The target is shikimate kinase 1 from Xenorhabdus; the sequence shown may be one domain of it.
Target: MKQALFIVGARGAGKTTIGKLLAEILSYKFIDTDESLQISSKMTIADLVALHGWEYFRQLESQTLKTVSQSGCVISTGGGMVLSQENRHYMQQHGIVIYLQTSAEVLSNRLSLNPENSQRPSLTGKSIIEEIEDILVAREPLYSGCADLTVDASLSKENIVTSIKNYILTRKNKII
Starting 70-residue minibinder: SPPPPSDPEERARRMFLEFRERLREHAKDYEDEDVIEALEEYAEQRGLGGVLRPAYFADLLEILREARAQ

Predicted complex (target, then binder):
């Protein structure tokens, strides 16, 4: 049975860009769970949270994951998809999980390249890099713990996609 | 008897008010999803994620959208 390919990682890690390239190379369909959720609900995630709260959104996120998951798809997941043990278990059972690993430094630098972001004050009283580090510290074990393959998101798009494709081909040959 | 640990809902309200005041100072610098994710993560780090009210997020979005309209 063909499996789905799930891409996990922090917001800004390049999951959508890499996922679309990978889907093109594999002749797979590309699906973004956040986009699918917003289309089906006819609301932005922000409005869903403002109307119904985070718990409701997380339930809808889990349902969307199950609805869109099918063989022959590359599925880009929201950065918080891994917060749920049910979601991590589901992805591990239904496909190959690929973690696009990003350092706090890389994400912080991406924000710094936007001139408006270079002076953006913290909403939490912490520096922007401290905020990113806190998120990554909390989520890193969840991302890495559910992943079959971890890829450095700071590599070129070509190298990232090649690494993933080679992993998939090697795993496919071993299963046979 | 010592007072009980702070009521989680009251702690969340106070945390939210502090967060909101920082947002008001810099509302044009943020997108909707950045702010709702930041509040959620800030609350989770303090054990308060379960007591965030939808109205808190609605209040923040109103601030952001009013700032953009000016």
């Amino acid at each position: 049975m063909k499996q789905a390919l799930f891409i996990v990682g922090a917001r800004g890690a390049g999951k959508t860009t890499i996922g679309k390239l990978l889907a093109e190379i594999l002749s797979y369909k590309f699906i973004d769970t956040d986009e699918s959720l917003q289309i089906s609900s006819k609301m932005t995630i922000a409005d869903l949270v403002a109307l119904h709260g985070w718990e409701y959104f997380r339930q809808l996120e889990s349902q969307t994951l199950k609805t869109v998951s099918q063989s022959g798809c590359v599925i880009s997941t929201g950065g918080g998809m891994v917060l749920s043990q049910e979601n991590r278990h589901y992805m591990q059972q239904h496909g190959i999980v690929i973690y696009l690993q990003t350092s706090a430094e890389v994400l912080s630098n991406r924000l710094s390249l936007n001139p408006e972001n270079s002076q953006r004050p913290s909403l939490t009283g912490k520096s922007i890099i401290e905020e990113i580090e806190d998120i990554l510290v909390a989520r890193e074990p969840l991302y890495s713990g559910c992943a079959d393959l971890t890829v450095d998101a700071s590599l070129s798009k070509e190298n990232i996609v090649t690494s993933i494709k080679n992993y998939i081909l090697t795993r496919k040959n071993k299963i046979i | 008897s010592p007072p009980p640990p702070s009521d989680p809902e009251e702690r969340a309200r106070r945390m939210f008010l502090e967060f909101r005041e920082r947002l008001r100072e810099h509302a044009k610098d943020y997108e909707d999803e950045d702010v709702i994710e930041a509040l959620e993560e800030y609350a989770e780090q303090r054990g308060l994620g379960g007591v965030l009210r939808p109205a808190y997020f609605a209040d923040l979005l109103e601030i952001l959208r009013e700032a953009r309209a000016q």
Everything said here about structure and binding is computed, not measured in an experiment.

Step 1 makes the mutation R to K at position 65, in the binder's third helix. In the starting design, R65 forms a salt bridge with the target's D47. The mutation is predicted to be damaging, so the starting design remains the incumbent. The model no longer places the binder reliably, and no contact can be read for K65. Both side chains are positively charged, so charge alone does not explain the drop; arginine's broader charged group can make more hydrogen bonds to an acid, which may be why lysine is a poor substitute.

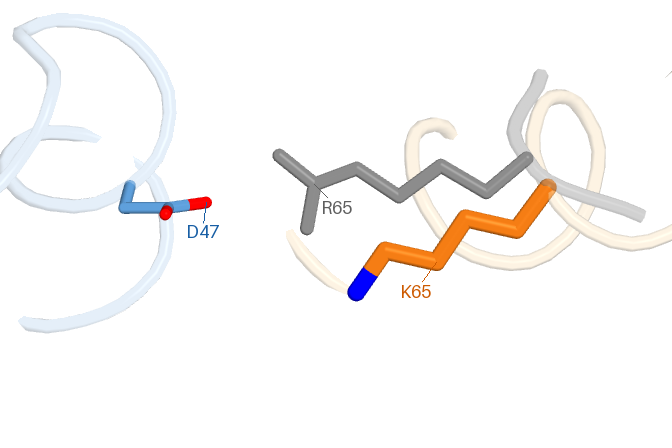
R65K on the binder, with the old side chain in gray, the new one in orange and the target's D47 in blue. Each close-up shows one of several predicted models, with close polar atoms joined by dashes; a bond that most other predictions lack is treated as absent in the text.

Step 2 changes Q to A at position 45, in the binder's second helix. Q45 makes only light contact with the target's K126 and D134. Predicted affinity increases, and the design with A45 becomes the incumbent. A45 now rests against D134, and the neighborhood rearranges: binder E44 gains a salt bridge with the target's R139, binder D34 switches its salt bridge from R11 to R120, and binder R46 ends up near K126, a like charge. A small side chain may suit this spot because it lets the helix settle without having to accommodate a long polar group that was doing little.

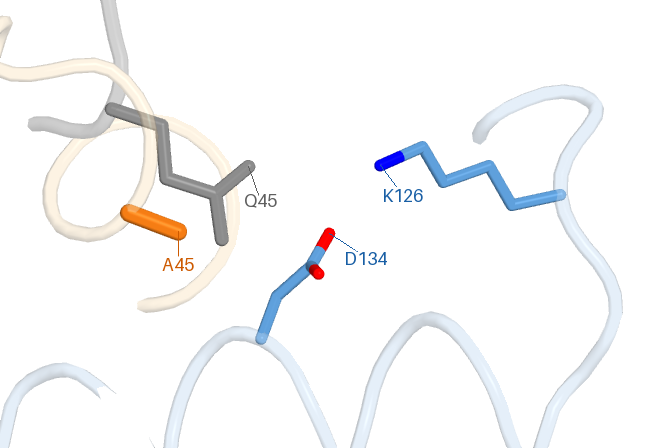
Q45A on the binder, with the target's K126 and D134.

Step 3 combines two mutations in helix 2, I to L at position 36 and R to D at position 46. I36 sits against the target's A46, V49 and W54, while R46 lies near K126 without a favorable partner. The pair comes out behind in the prediction, and the incumbent stays. L36 keeps A46 and V49 but loses W54, and D46 finds no lasting partner on the target. Elsewhere, D34 returns to R11, E33 reaches I45, E41 reaches R139, and binder F57 loses A50. The lost contact with W54 may contribute, but the two mutations are not separated here.

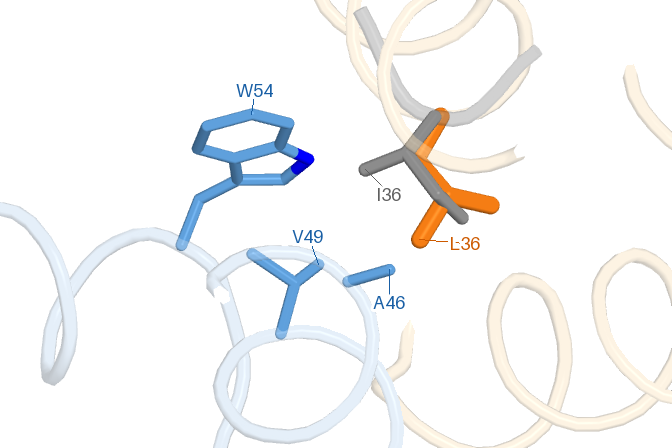
I36L on the binder, with the target's A46, V49 and W54.

Step 4 also brings two mutations: E to V at position 44 in helix 2, and A to V at position 58 in helix 3. E44 lies against the target's L83 and pairs with R139; A58 only grazes A50. Predicted binding is far weaker, and the incumbent is kept. The model gives no dependable placement for this variant, so there are no new contacts to compare. Valine has no charge to offer R139, which is a plausible part of the loss, though the added bulk at position 58 could matter too.

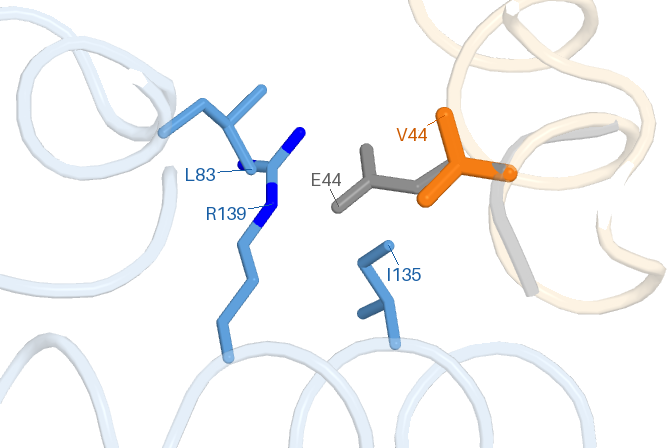
E44V on the binder, laid onto the earlier design's pose, with the target's L83, I135 and R139.

Step 5 pairs F to W at position 19, in helix 1, with E to K at position 44. F19 covers the target's L123 and T124, and E44 has the same roles as in step 4. This combination is predicted to be highly damaging; the incumbent does not change. Again the binder's position cannot be trusted, so the fate of either side chain is unknown. K44 would put a positive charge where E44 had paired with the positive R139, a likely source of repulsion, but the larger ring at position 19 cannot be cleared of blame.

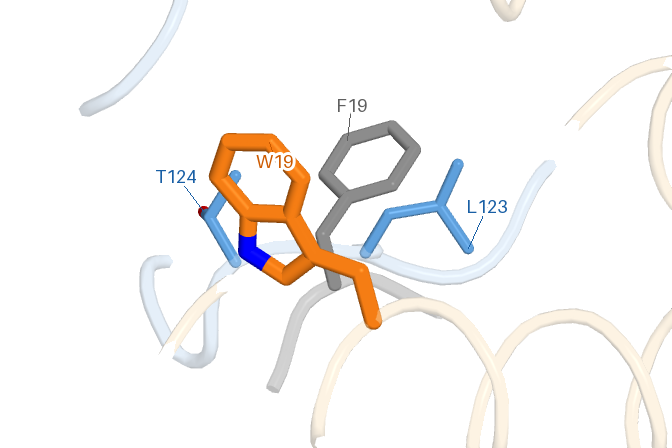
F19W on the binder, laid onto the earlier design's pose, with the target's L123 and T124.

Step 6 is a single mutation, E to L at position 40 in helix 2, where E40 lies against the target's W54. Predicted affinity falls sharply, and the incumbent holds. The pose becomes unreliable. The contacts do not explain so large a drop, since leucine could in principle also rest on a tryptophan; losing a negative charge on a site that includes R58 and R139 is one possible cause.

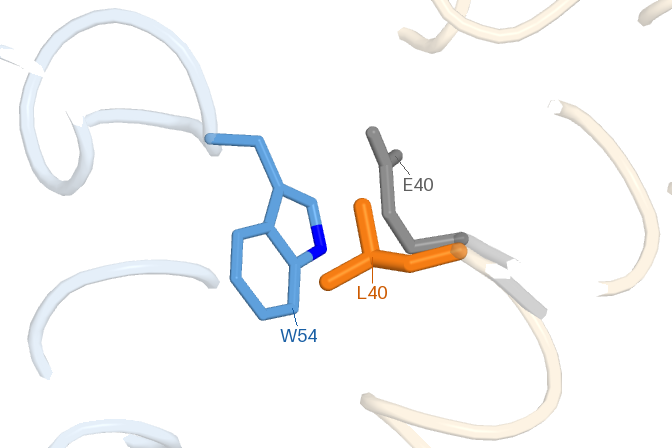
E40L on the binder, laid onto the earlier design's pose, with the target's W54.

Step 7 replaces E with I at position 33, near the start of helix 2. E33 has slight contact with the target's Q38, T44, I45 and A46. The variant comes out behind in the prediction, leaving the incumbent in place. I33 does settle against I45, and D34 gains a salt bridge with R11, while E37 no longer lies along R11. On contacts alone this looks like a fair exchange, so they do not explain the result.

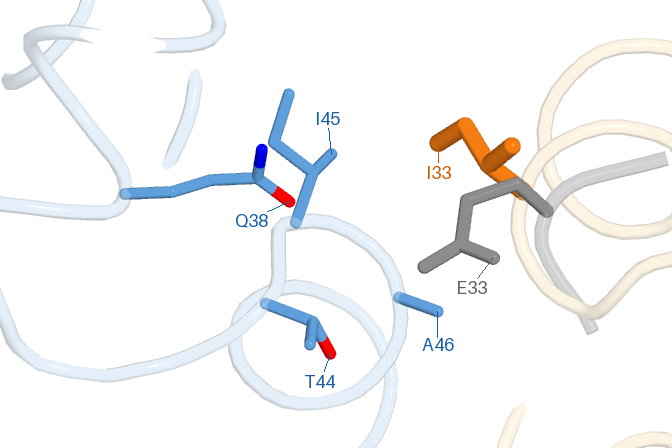
E33I on the binder, with the target's Q38, T44, I45 and A46.

Step 8 turns E into Q at position 37, in helix 2. E37 lies against the target's R11 and W54 and forms a salt bridge with R11. The mutation is predicted to be advantageous, and the incumbent now carries A45 and Q37. Q37 stays against R11 but gives up the salt bridge and, in this model, the contact with W54. The contacts would suggest the opposite outcome; helix 2 is crowded with acidic residues, so removing one charge may ease repulsion within the binder.

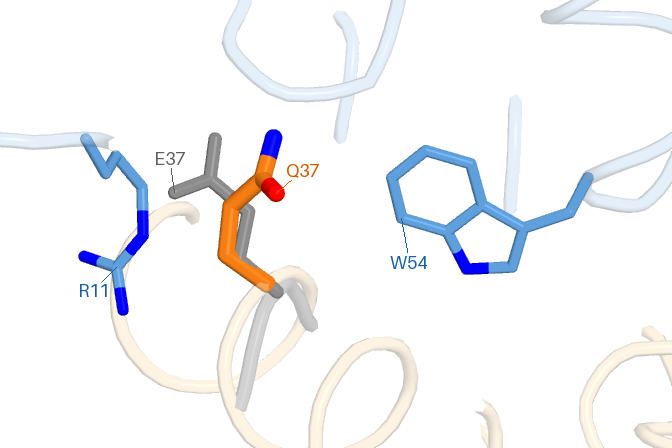
E37Q on the binder, with the target's R11 and W54.

Step 9 puts W in place of Y at position 30, in the loop between helices 1 and 2. Y30 covers the target's R120 and L123, and its side chain hydrogen-bonds to the backbone of P121. Predicted affinity is essentially unchanged, so the mutation is tolerated but not carried forward. W30 still covers R120 and L123 without the hydrogen bond, and binder R22 loses its contact with T124. The larger aromatic surface may roughly repay the lost hydrogen bond.

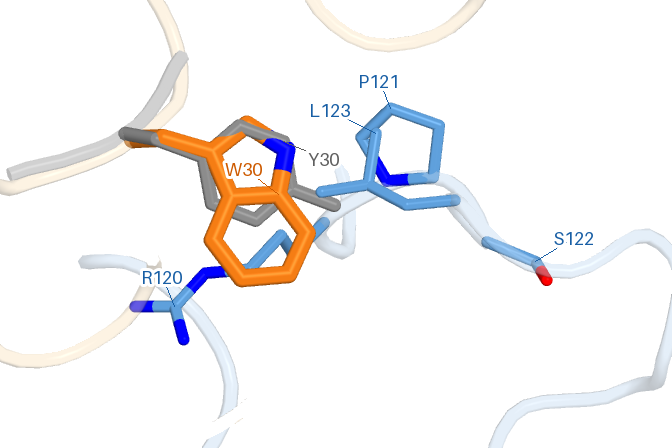
Y30W on the binder, with the target's R120, P121, S122 and L123.

Step 10 shortens F to V at position 57, in helix 3. F57 sits against the target's V49, A50 and W54. Predicted binding is much weaker, and the incumbent stays. V57 keeps V49 and A50 but not W54. Binder L52 moves onto W54, while I36 loses V49, E40 loses its salt bridge with R139, and P54 loses H52. Valine is probably too small, and lacks the aromatic ring, to fill the space phenylalanine occupies beside W54.

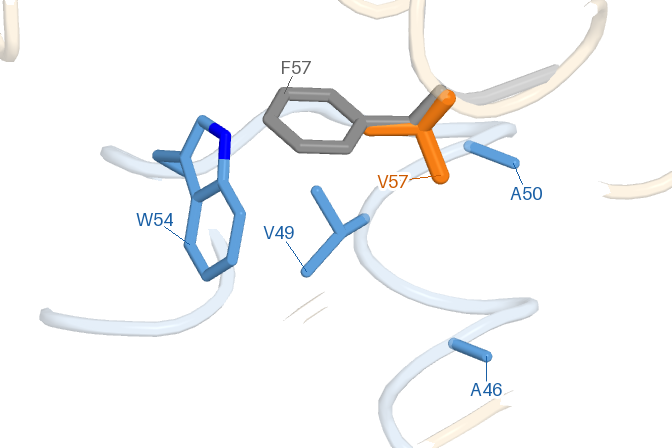
F57V on the binder, with the target's A46, V49, A50 and W54.

Step 11 joins D to P at position 29, in helix 1, with D to Y at position 32, in helix 2. D29 brushes R120 and P121 on the target, and D32 brushes A46. The prediction puts this pair far behind, and the incumbent is retained. No trustworthy pose emerges. Proline often disrupts helices, so P29 may disturb the fold, but the bulky Y32 arrives with it and the two effects cannot be told apart.

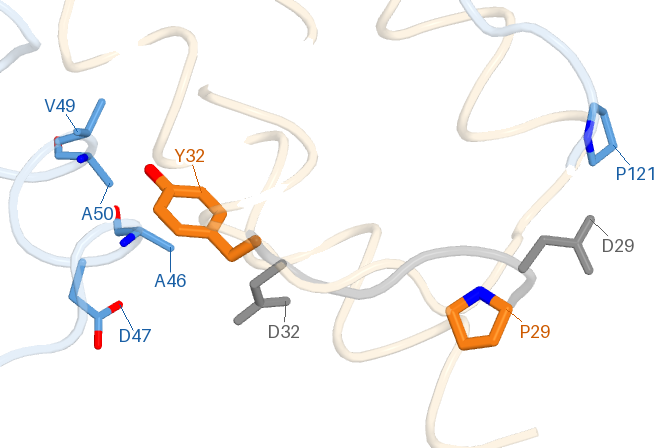
D29P and D32Y on the binder, laid onto the earlier design's pose, with the target's A46, D47, V49, A50 and P121.

Step 12 returns to position 57 with F to Y. F57 still sits against V49, A50 and W54. This too is predicted to be damaging, though less severely than valine, and the incumbent remains. Y57 preserves all three contacts and adds a hydrogen bond to W54, yet E40 loses its salt bridges with the target's R58 and R139. The extra hydroxyl may be awkward in a largely nonpolar spot, and the gained hydrogen bond does not make up for it.

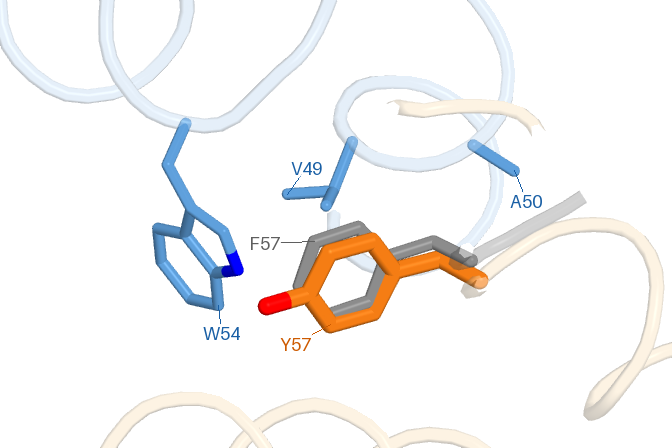
F57Y on the binder, with the target's V49, A50 and W54.

Step 13 reverses a charge, R to E at position 22 in helix 1. R22 stretches over the target's L123, T124 and G125. Predicted affinity drops by a wide margin, and the incumbent survives. The binder adopts a different pose, in which E22 hydrogen-bonds to S127 and to the backbone of I128 and lies against I128 and I129. The shorter acid probably cannot cover the loop as the long arginine does.

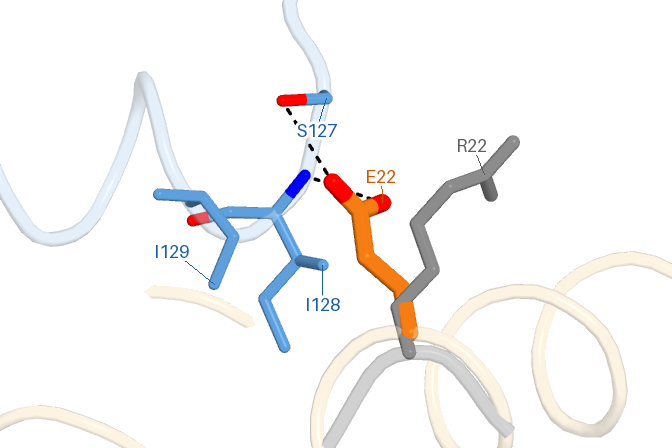
R22E, with the old binder laid onto the new pose and the target's S127, I128 and I129.

Step 14 brings back Y to W at position 30 and adds I to V at position 36. Y30 has its contacts with R120 and L123 and its hydrogen bond to the backbone of P121; I36 touches A46, V49 and W54. Together they come out ahead in the prediction, and both join the incumbent. W30 covers R120 and L123 as in step 9, and V36 keeps A46 and W54 but releases V49. Binder Y42 now meets E131, R46 gains a salt bridge with E131, and F19 loses T124. Since W30 alone made no difference, the smaller V36 probably helps, either by itself or only alongside W30.

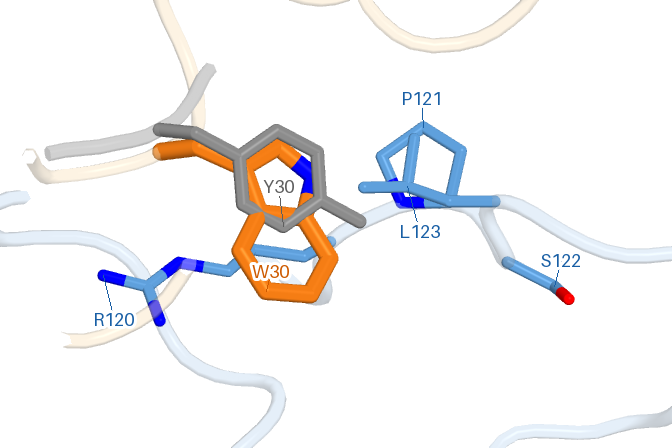
Y30W on the binder, with the target's R120, P121, S122 and L123.

Step 15 pairs E to K at position 31, in the same loop as W30, with F to Y at position 57. E31 lightly touches P115 and R120; F57 has its usual place against V49, A50 and W54. Predicted binding is weaker, and the incumbent is unchanged. K31 makes no lasting contact. Y57 repeats its behavior from step 12, hydrogen-bonding to W54 while E40 loses R58 and R139; E44 also loses I135. Y57 is the likelier cause, given its earlier result alone, but K31 brings a positive charge near R120 and may add to the loss.

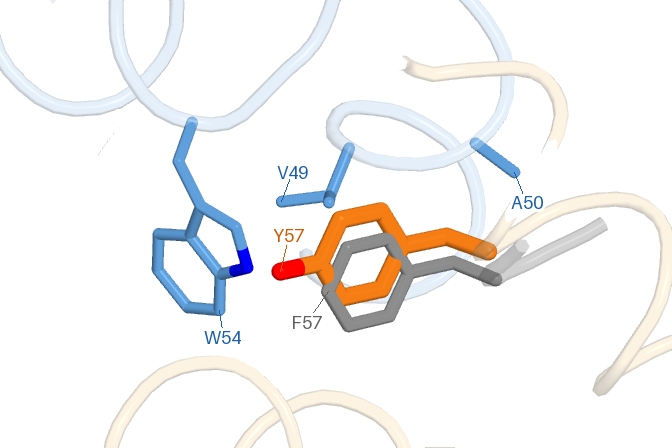
F57Y on the binder, with the target's V49, A50 and W54.

Step 16 enlarges V to W at position 36, where V36 touches A46 and W54. The mutation is predicted to be severely damaging, and the incumbent stands. W36 actually touches more of the target: I45, A46, V49, W54 and the target's own F57. Meanwhile E33 loses A46, Q37 loses W54, and E44 loses L83. The large ring system probably forces its neighbors out of place, so added contact is no gain.

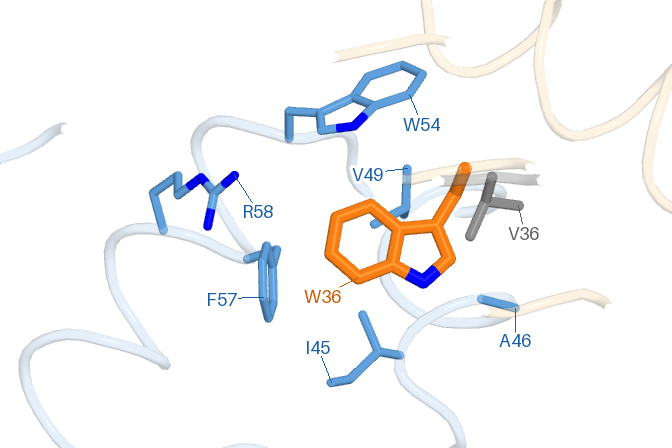
V36W on the binder, with the target's I45, A46, V49, W54, F57 and R58.

The best design overall is the one from step 14, which carries Y30W, I36V, E37Q and Q45A. Its predicted affinity is far higher than that of the starting design.
Final design: SPPPPSDPEERARRMFLEFRERLREHAKDWEDEDVVQALEEYAEARGLGGVLRPAYFADLLEILREARAQ

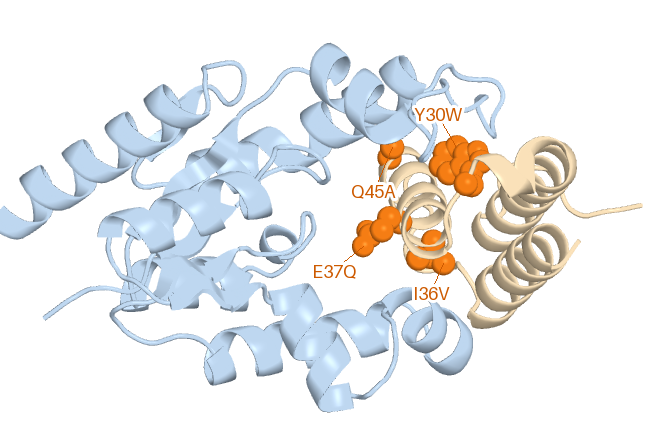
The whole final complex, with the target in pale blue, the binder in pale orange and the side chains that differ from the start as orange spheres.

The predictions favor a binder that meets three features of this target. The first is the nonpolar patch around A46, V49, A50 and W54. Position 57 wants phenylalanine: valine and tyrosine both do worse. Position 36 wants a modest nonpolar side chain; valine appears in the best design, tryptophan is far too large, and leucine was tried only together with R46D, so its own effect is uncertain.

The second is the set of target arginines, R11, R58, R120 and R139, which the final model pairs with binder acids D34, E40, E41 and E44. Keeping E40 is favored over leucine, and E44 looks important, though both of its replacements came with a second mutation. More acid is not always better, as Q37 shows. On the opposite charge, R65 is preferred to lysine for pairing with D47.

The third is the loop from R120 to T124, covered by F19, R22, L23 and an aromatic residue at position 30, where tyrosine and tryptophan serve about equally well. R22 should stay long and positively charged rather than become glutamate. Position 45, beside D134, favors a small alanine over glutamine.

What to avoid, on these predictions, is oversized side chains in the nonpolar patch, a polar group added at position 57, and the loss of the acids facing the arginines. Proline at position 29 is also a risk, though it was tested only with D32Y. Above all, a new contact or hydrogen bond is not a gain in itself if it displaces the neighbors.